Designing a minibinder for a Virgibacillus TseB-like protein

The target is a cell wall elongation regulator TseB-like domain-containing protein from Virgibacillus, or possibly one domain of it: MYHDIQTSKTTGFSYTKNKVLHETELQEVDSISRFQGKTEYHVVRGSTKKGEDKFVFVPIDKESEKLTIIDASKMISKKNIMEQWKQQCNNCELVEIIPAMVKDKPLWELTYKDSSGRYIFDYLSIYDGTRYEQFRLKSMFN

The starting design is a 65-residue minibinder: QEEELKINVEFSSVDKGDLYVNYKKDKYVLEVDGNDDDDDDEDKIRRMIAILFRLLELIEKKKKQ

At the site, the binder's third strand pairs backbone to backbone with the target between Gln134 and Met140. The binder's helix lies across the target's sheet, over Phe121, Phe135 and Leu137, while its first strand meets the target's N-terminus. All structures and binding effects here are computed predictions, with no experiment behind them. Substitutions are always in the binder, and each mutant is built from and compared with the best design so far.

What happens with Phe11 to Leu, Leu30 to Phe, Arg47 to Phe and Ile59 to Met?

Result: This mutant is predicted to bind far more weakly and is dropped. It has no reliable pose to inspect. One possible cost lies in the helix, where phenylalanine cannot replace Arg47's salt bridge to target Glu133.

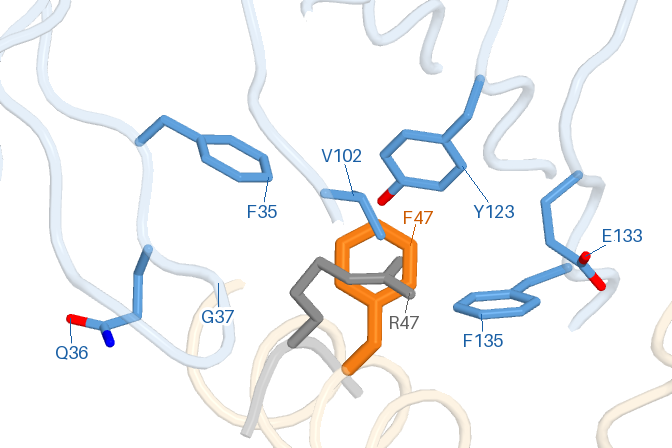
Arg47 to Phe near target Val102 and Glu133, with the old side chain gray, the new one orange and target residues blue. In every panel, a dashed line is a polar contact in that particular model; some don't hold up in repeat predictions, and the text doesn't count them.

How do Val21 to Phe, Lys27 to Tyr and Leu30 to Phe fare?

Result: The mutant is predicted to bind more tightly and becomes the best design so far. On the second strand, Phe21 reaches target Leu137, where valine made no lasting contact. On the third, Phe30 keeps leucine's contacts with target Phe135 and Leu137 and adds Phe121 and Arg136, while Tyr27 holds target Met140 as lysine did. The larger rings probably cover this hydrophobic patch more fully.

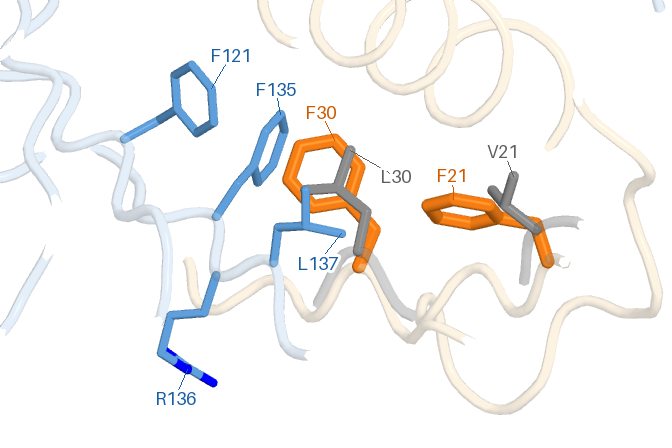
Leu30 to Phe and Val21 to Phe, with target Phe121, Phe135 and Leu137.

What about Tyr28 to Arg, Ile49 to Val and Glu57 to Ala?

Result: Predicted binding is weaker, so none is kept. Tyr28 lay against target Leu137 and Ser139, and Glu57 against target Ile5, but neither replacement finds a steady partner. The binder shifts and loses its backbone hydrogen bond to target Met140, suggesting that the ring at 28 helps seat the third strand.

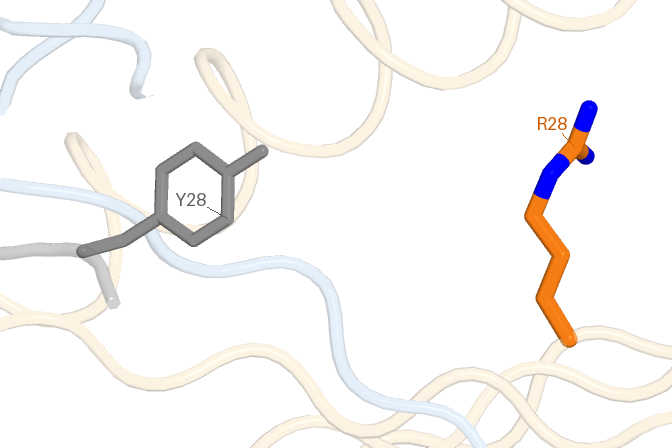
Tyr28 to Arg, with the old binder laid onto the new pose and no target residue near enough to draw.

What is the effect of Glu4 to Leu, Val29 to Ile, Asn35 to Ile and Arg54 to Lys?

Result: This combination is predicted to bind more weakly and is set aside. Local contacts do not explain it: Ile29 keeps valine's partners, Ile35 settles against target Tyr132, and Lys54 pairs with target Glu96 as well as Glu109. Losses elsewhere, including binder Asp43's salt bridge to target Lys38, may matter more.

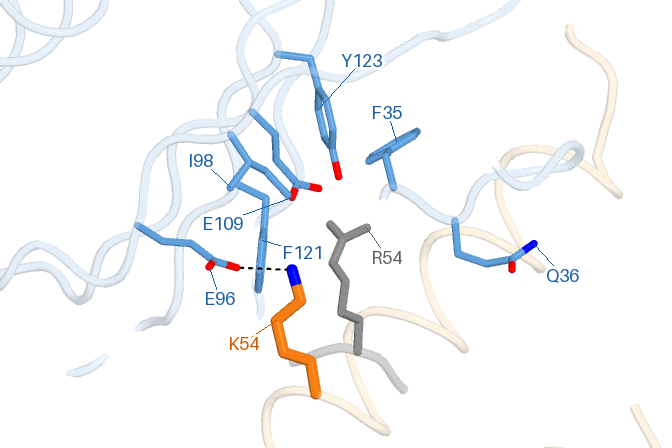
Arg54 to Lys, with target Glu96, Glu109 and Phe121.

Where do Val32 to Ile, Asp38 to Gln, Leu55 to Ala and Glu57 to Leu lead?

Result: Predicted binding is about the same, and the best design so far stands. Ile32 loses touch with target Glu133, and the small Ala55 gives up target Tyr119 and Leu137 while keeping Phe121. New helix contacts with target Gln36 and Tyr119 may compensate.

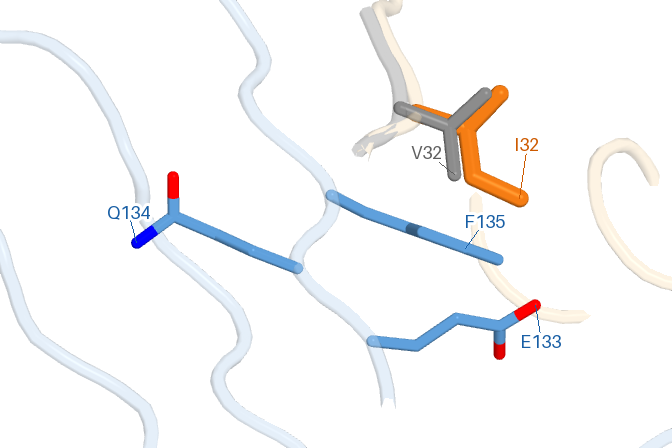
Val32 to Ile, with target Glu133, Gln134 and Phe135.

What do Ala50 to Phe and Glu57 to Ile do in the helix?

Result: The pair is predicted to bind more tightly and is carried forward. Alanine only grazed target Gln36 and Gly37, whereas Phe50 rests against Gln36, and binder Arg47 gains contact with target Gly37 and Phe135. Ile57 loses glutamate's contact with target Ile5 in this model, so the ring is the likelier contributor, though neither substitution is tested alone.

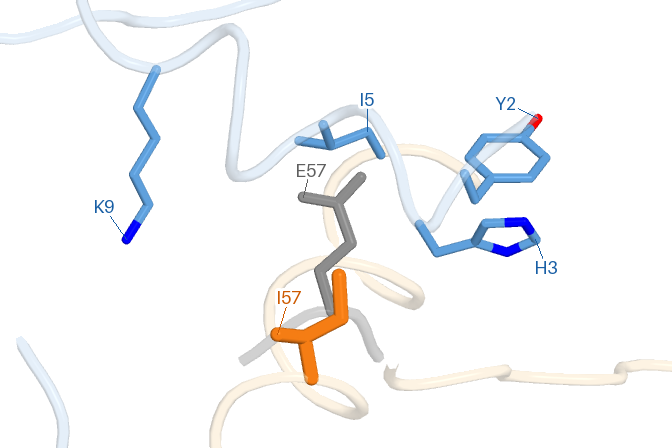
Glu57 to Ile, with target His3, Ile5 and Lys9.

How does the binder respond to Val32 to Tyr, Asp33 to Asn, Ile51 to Gln and Lys62 to Leu?

Result: It is predicted to bind more tightly, and all four stay. Tyr32 and Gln51 remain against target Phe135 while adding hydrogen bonds to target Glu133 and Tyr123, respectively. Their polar tips seem to suit the rim of the hydrophobic patch. Leu62 trades a salt bridge with target Glu93 for nonpolar contact with Val95, and Asn33 keeps its backbone pairing but gives up the salt bridge to target Arg136.

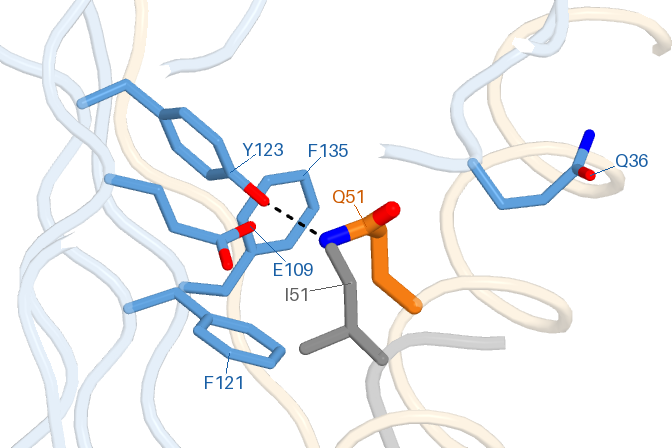
Ile51 to Gln, with target Phe121, Tyr123 and Phe135.

What follows from Glu4 to Asn, Ile7 to Gln, Phe30 to Tyr and Tyr32 to Lys?

Result: Far weaker binding is predicted, and the mutant is discarded. Its placement is uncertain, but it alters both third-strand rings that lay on target Phe135. Adding a hydroxyl and a charge there may be costly.

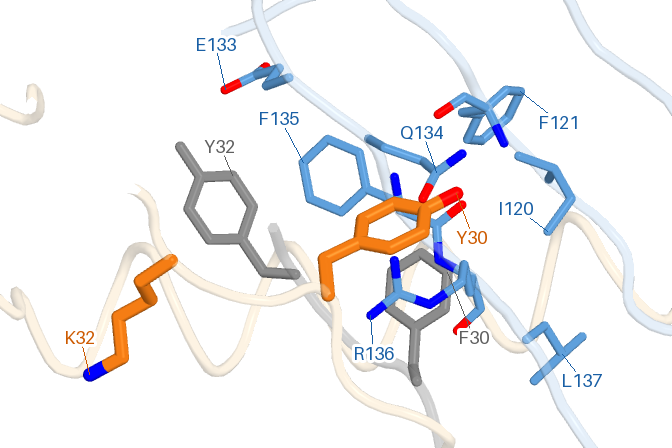
Phe30 to Tyr and Tyr32 to Lys, laid onto the earlier pose beside target Glu133, Phe135 and Leu137.

What about Asn8 to Leu, Phe21 to Leu, Gln51 to Leu and Arg54 to Tyr?

Result: This mutant is predicted to bind far more weakly and is not kept. The binder shifts, with Leu8 losing target Tyr2 and Leu21 losing target Leu137. Leu51 touches target Phe121 and Phe135 but cannot hydrogen-bond to Tyr123. Tyr54 bonds to target Glu96 in place of the salt bridge to Glu109. Any of these losses could contribute.

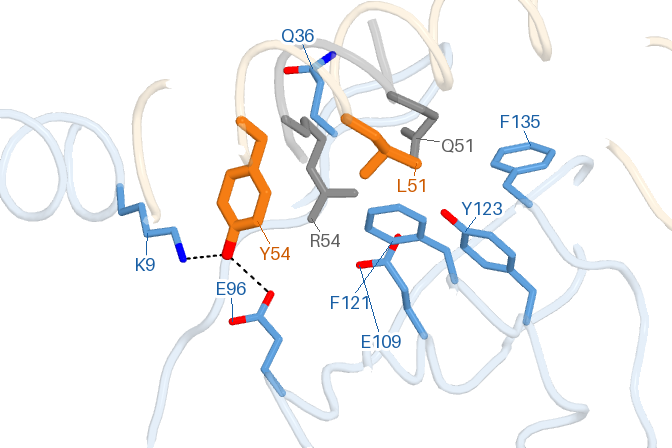
Gln51 to Leu and Arg54 to Tyr, with target Glu96, Glu109 and Tyr123.

How do Tyr28 to His, Val29 to Gln and Leu62 to Ile compare?

Result: They are predicted to weaken binding greatly and are left behind. No dependable pose emerges. Tyr28 covered target Leu137, and Val29 lay against target Lys138 and Met140, so more polar replacements may pack poorly along this stretch.

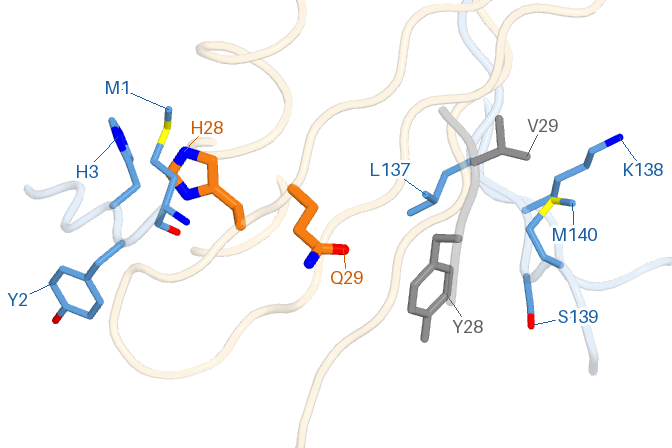
Val29 to Gln and Tyr28 to His, laid onto the earlier pose beside target Leu137 through Met140.

What comes of Asn8 to Trp, Phe53 to Arg and Arg54 to Ile?

Result: The mutant is expected to bind far more weakly and is dropped. It cannot be placed with confidence. Plausible costs are the loss of Phe53's ring from target His3 and Ile5, and of the charge at 54 that paired with target Glu109.

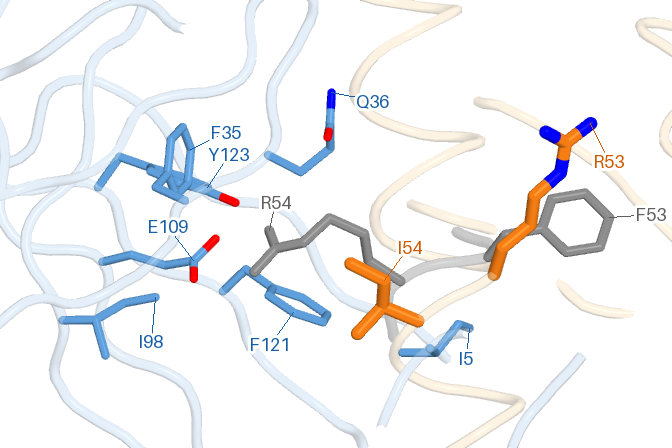
Phe53 to Arg and Arg54 to Ile, with target Ile5, Glu109 and Phe121.

What happens with Val29 to Glu, Glu31 to Tyr, Arg47 to Trp and Ile57 to Leu?

Result: Predicted binding is much weaker, so nothing carries over. The pose is unresolved, but aromatic replacements cannot maintain the salt bridges from Glu31 to target Arg136 and from Arg47 to target Glu133, which may explain part of the decline.

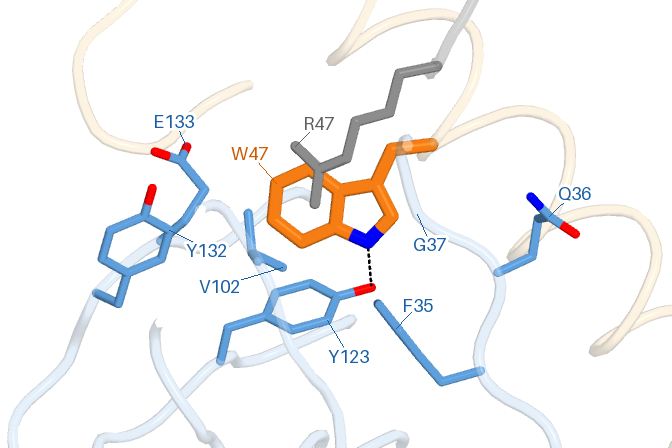
Arg47 to Trp, with target Val102, Tyr132 and Glu133.

How does the helix fare with Arg54 to Lys and Leu58 to Met?

Result: This mutant is predicted to bind more tightly and becomes the best design so far. Lys54 retains arginine's salt bridge to target Glu109 and contact with Phe121, and adds a hydrogen bond to the backbone of target Gln36. Met58 touches target Val95 and Thr111, as leucine did. The new bond is a plausible reason, although methionine may also fit better.

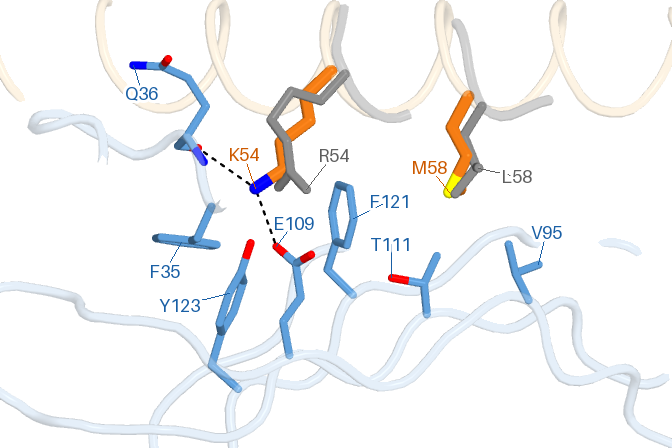
Arg54 to Lys and Leu58 to Met, with target Gln36, Val95, Glu109 and Thr111.

What do Val29 to Ile and Asn35 to Ile do as a pair?

Result: The mutant is predicted to bind far more weakly and is set aside. Ile29 keeps its backbone bond to target Lys138 but no longer nestles against it, and Ile35, in a loop, only brushes target Tyr132. Hydrogen bonds to target His3, Gln36 and Glu133 disappear elsewhere. This pair may therefore have burdened the earlier mutant that combined it with Lys54.

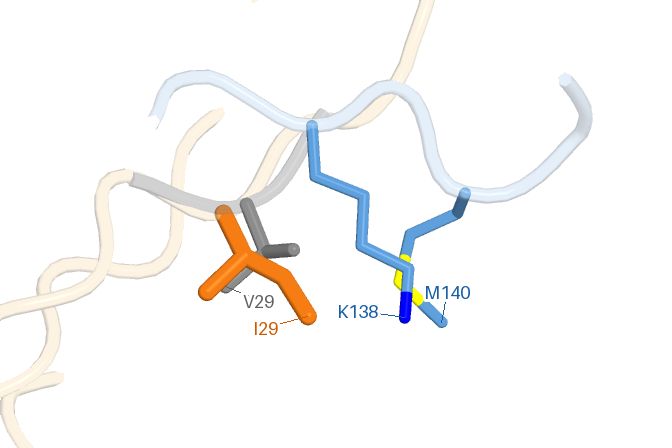
Val29 to Ile, with target Lys138 and Met140.

What if Glu2 to Phe accompanies Lys54 to Arg?

Result: Weaker binding is predicted, so Glu2 and Lys54 stay. Phe2 finds no stable contact, and the first strand loses backbone bonds to target Met1 and His3. Arg54 still pairs with target Glu109 but lacks the bond to target Gln36. That fits a preference for lysine without isolating it.

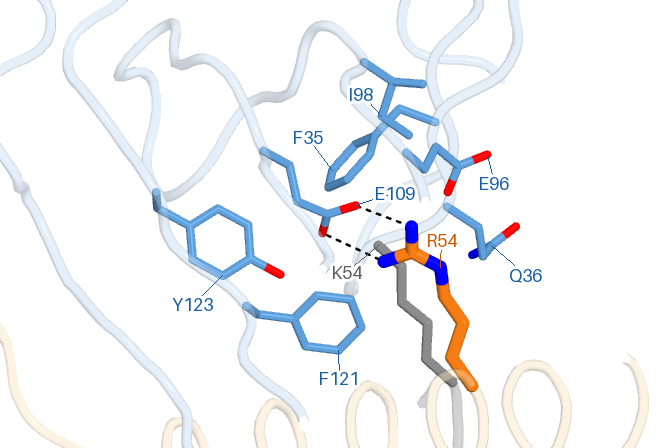
Lys54 to Arg, with target Gln36, Glu109 and Phe121.

What is the effect of Tyr28 to Thr, Val29 to Met, Arg47 to Gln and Phe50 to Tyr?

Result: Together they are predicted to weaken binding sharply, and none is kept. Without a trustworthy pose the cause is uncertain, though Thr28 removes a ring from target Leu137 and Gln47 removes the charge facing target Glu133.

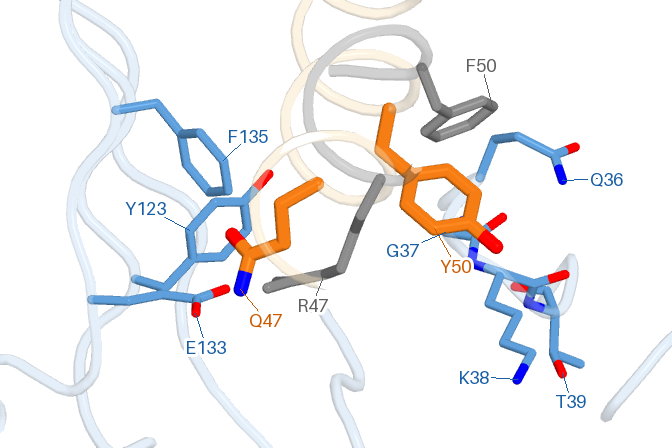
Arg47 to Gln and Phe50 to Tyr, laid onto the earlier pose beside target Gln36, Gly37 and Glu133.

How do Tyr28 to Trp and Asn35 to Ile fare?

Result: This mutant is predicted to bind far more weakly and is discarded. No convincing pose is found. Tryptophan may be too bulky for tyrosine's place on target Leu137 and Ser139, but Ile35 appears in other weakened mutants and could equally be responsible.

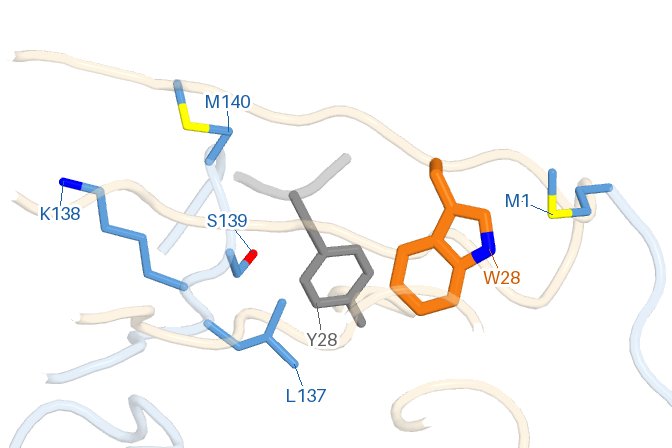
Tyr28 to Trp, laid onto the earlier pose beside target Leu137 and Ser139.

What about Phe30 to Tyr and Ile59 to Val?

Result: Much weaker binding is predicted, and the best design so far stands. The mutant's position is unclear. A hydroxyl at 30 may be buried without a partner against target Phe135 and Leu137, while the shorter Val59 may lose the helix's contact there with target Tyr119.

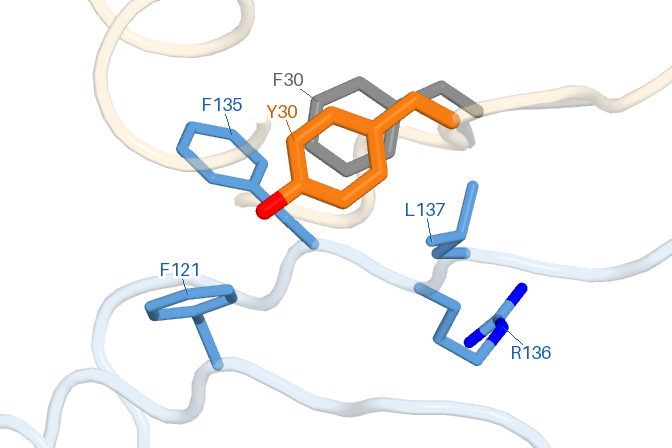
Phe30 to Tyr, with target Phe121, Phe135 and Leu137.

The best design overall is the one that added Lys54 and Met58, and it is predicted to bind far more tightly than the start. It also carries Phe21, Tyr27, Phe30, Tyr32, Asn33, Phe50, Gln51, Ile57 and Leu62.

Its sequence is: QEEELKINVEFSSVDKGDLYFNYKKDYYVFEYNGNDDDDDDEDKIRRMIFQLFKLLIMIEKLKKQ

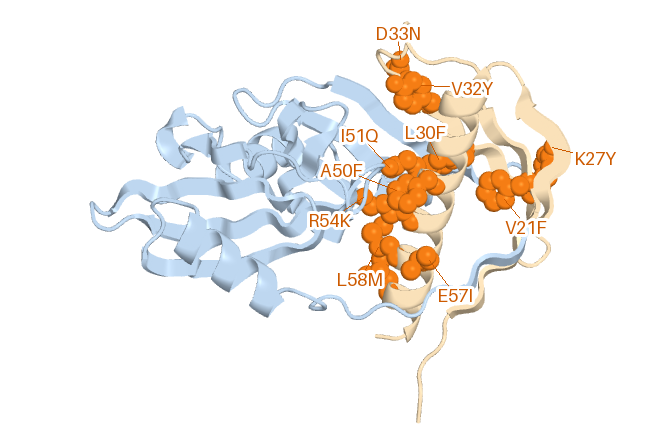
The whole final complex, with the target pale blue, the binder pale orange and side chains that differ from the start as orange spheres.

For this target, the predictions favor a binder strand paired along target Gln134 to Met140, with aromatic rings at binder positions 21, 28, 30 and 32 covering target Phe135 and Leu137. Between those rings, they favor keeping Val29 against target Lys138 and Met140, and Glu31 opposite target Arg136. At the rim, the favored binder side chains both pack and hydrogen-bond: Tyr32 to target Glu133, and Gln51 to target Tyr123. Along the helix, the predictions favor Arg47 and Lys54 facing target Glu133 and Glu109, a ring at 50 on target Gln36, and nonpolar residues at 58 and 62 over target Val95.

They disfavor mutants that replace binder Tyr28 or Val29, add a hydroxyl to Phe30, put isoleucine at 35, or remove the positive charge at 47 or 54. Because the substitutions always came in groups, each of these single-position preferences remains an inference.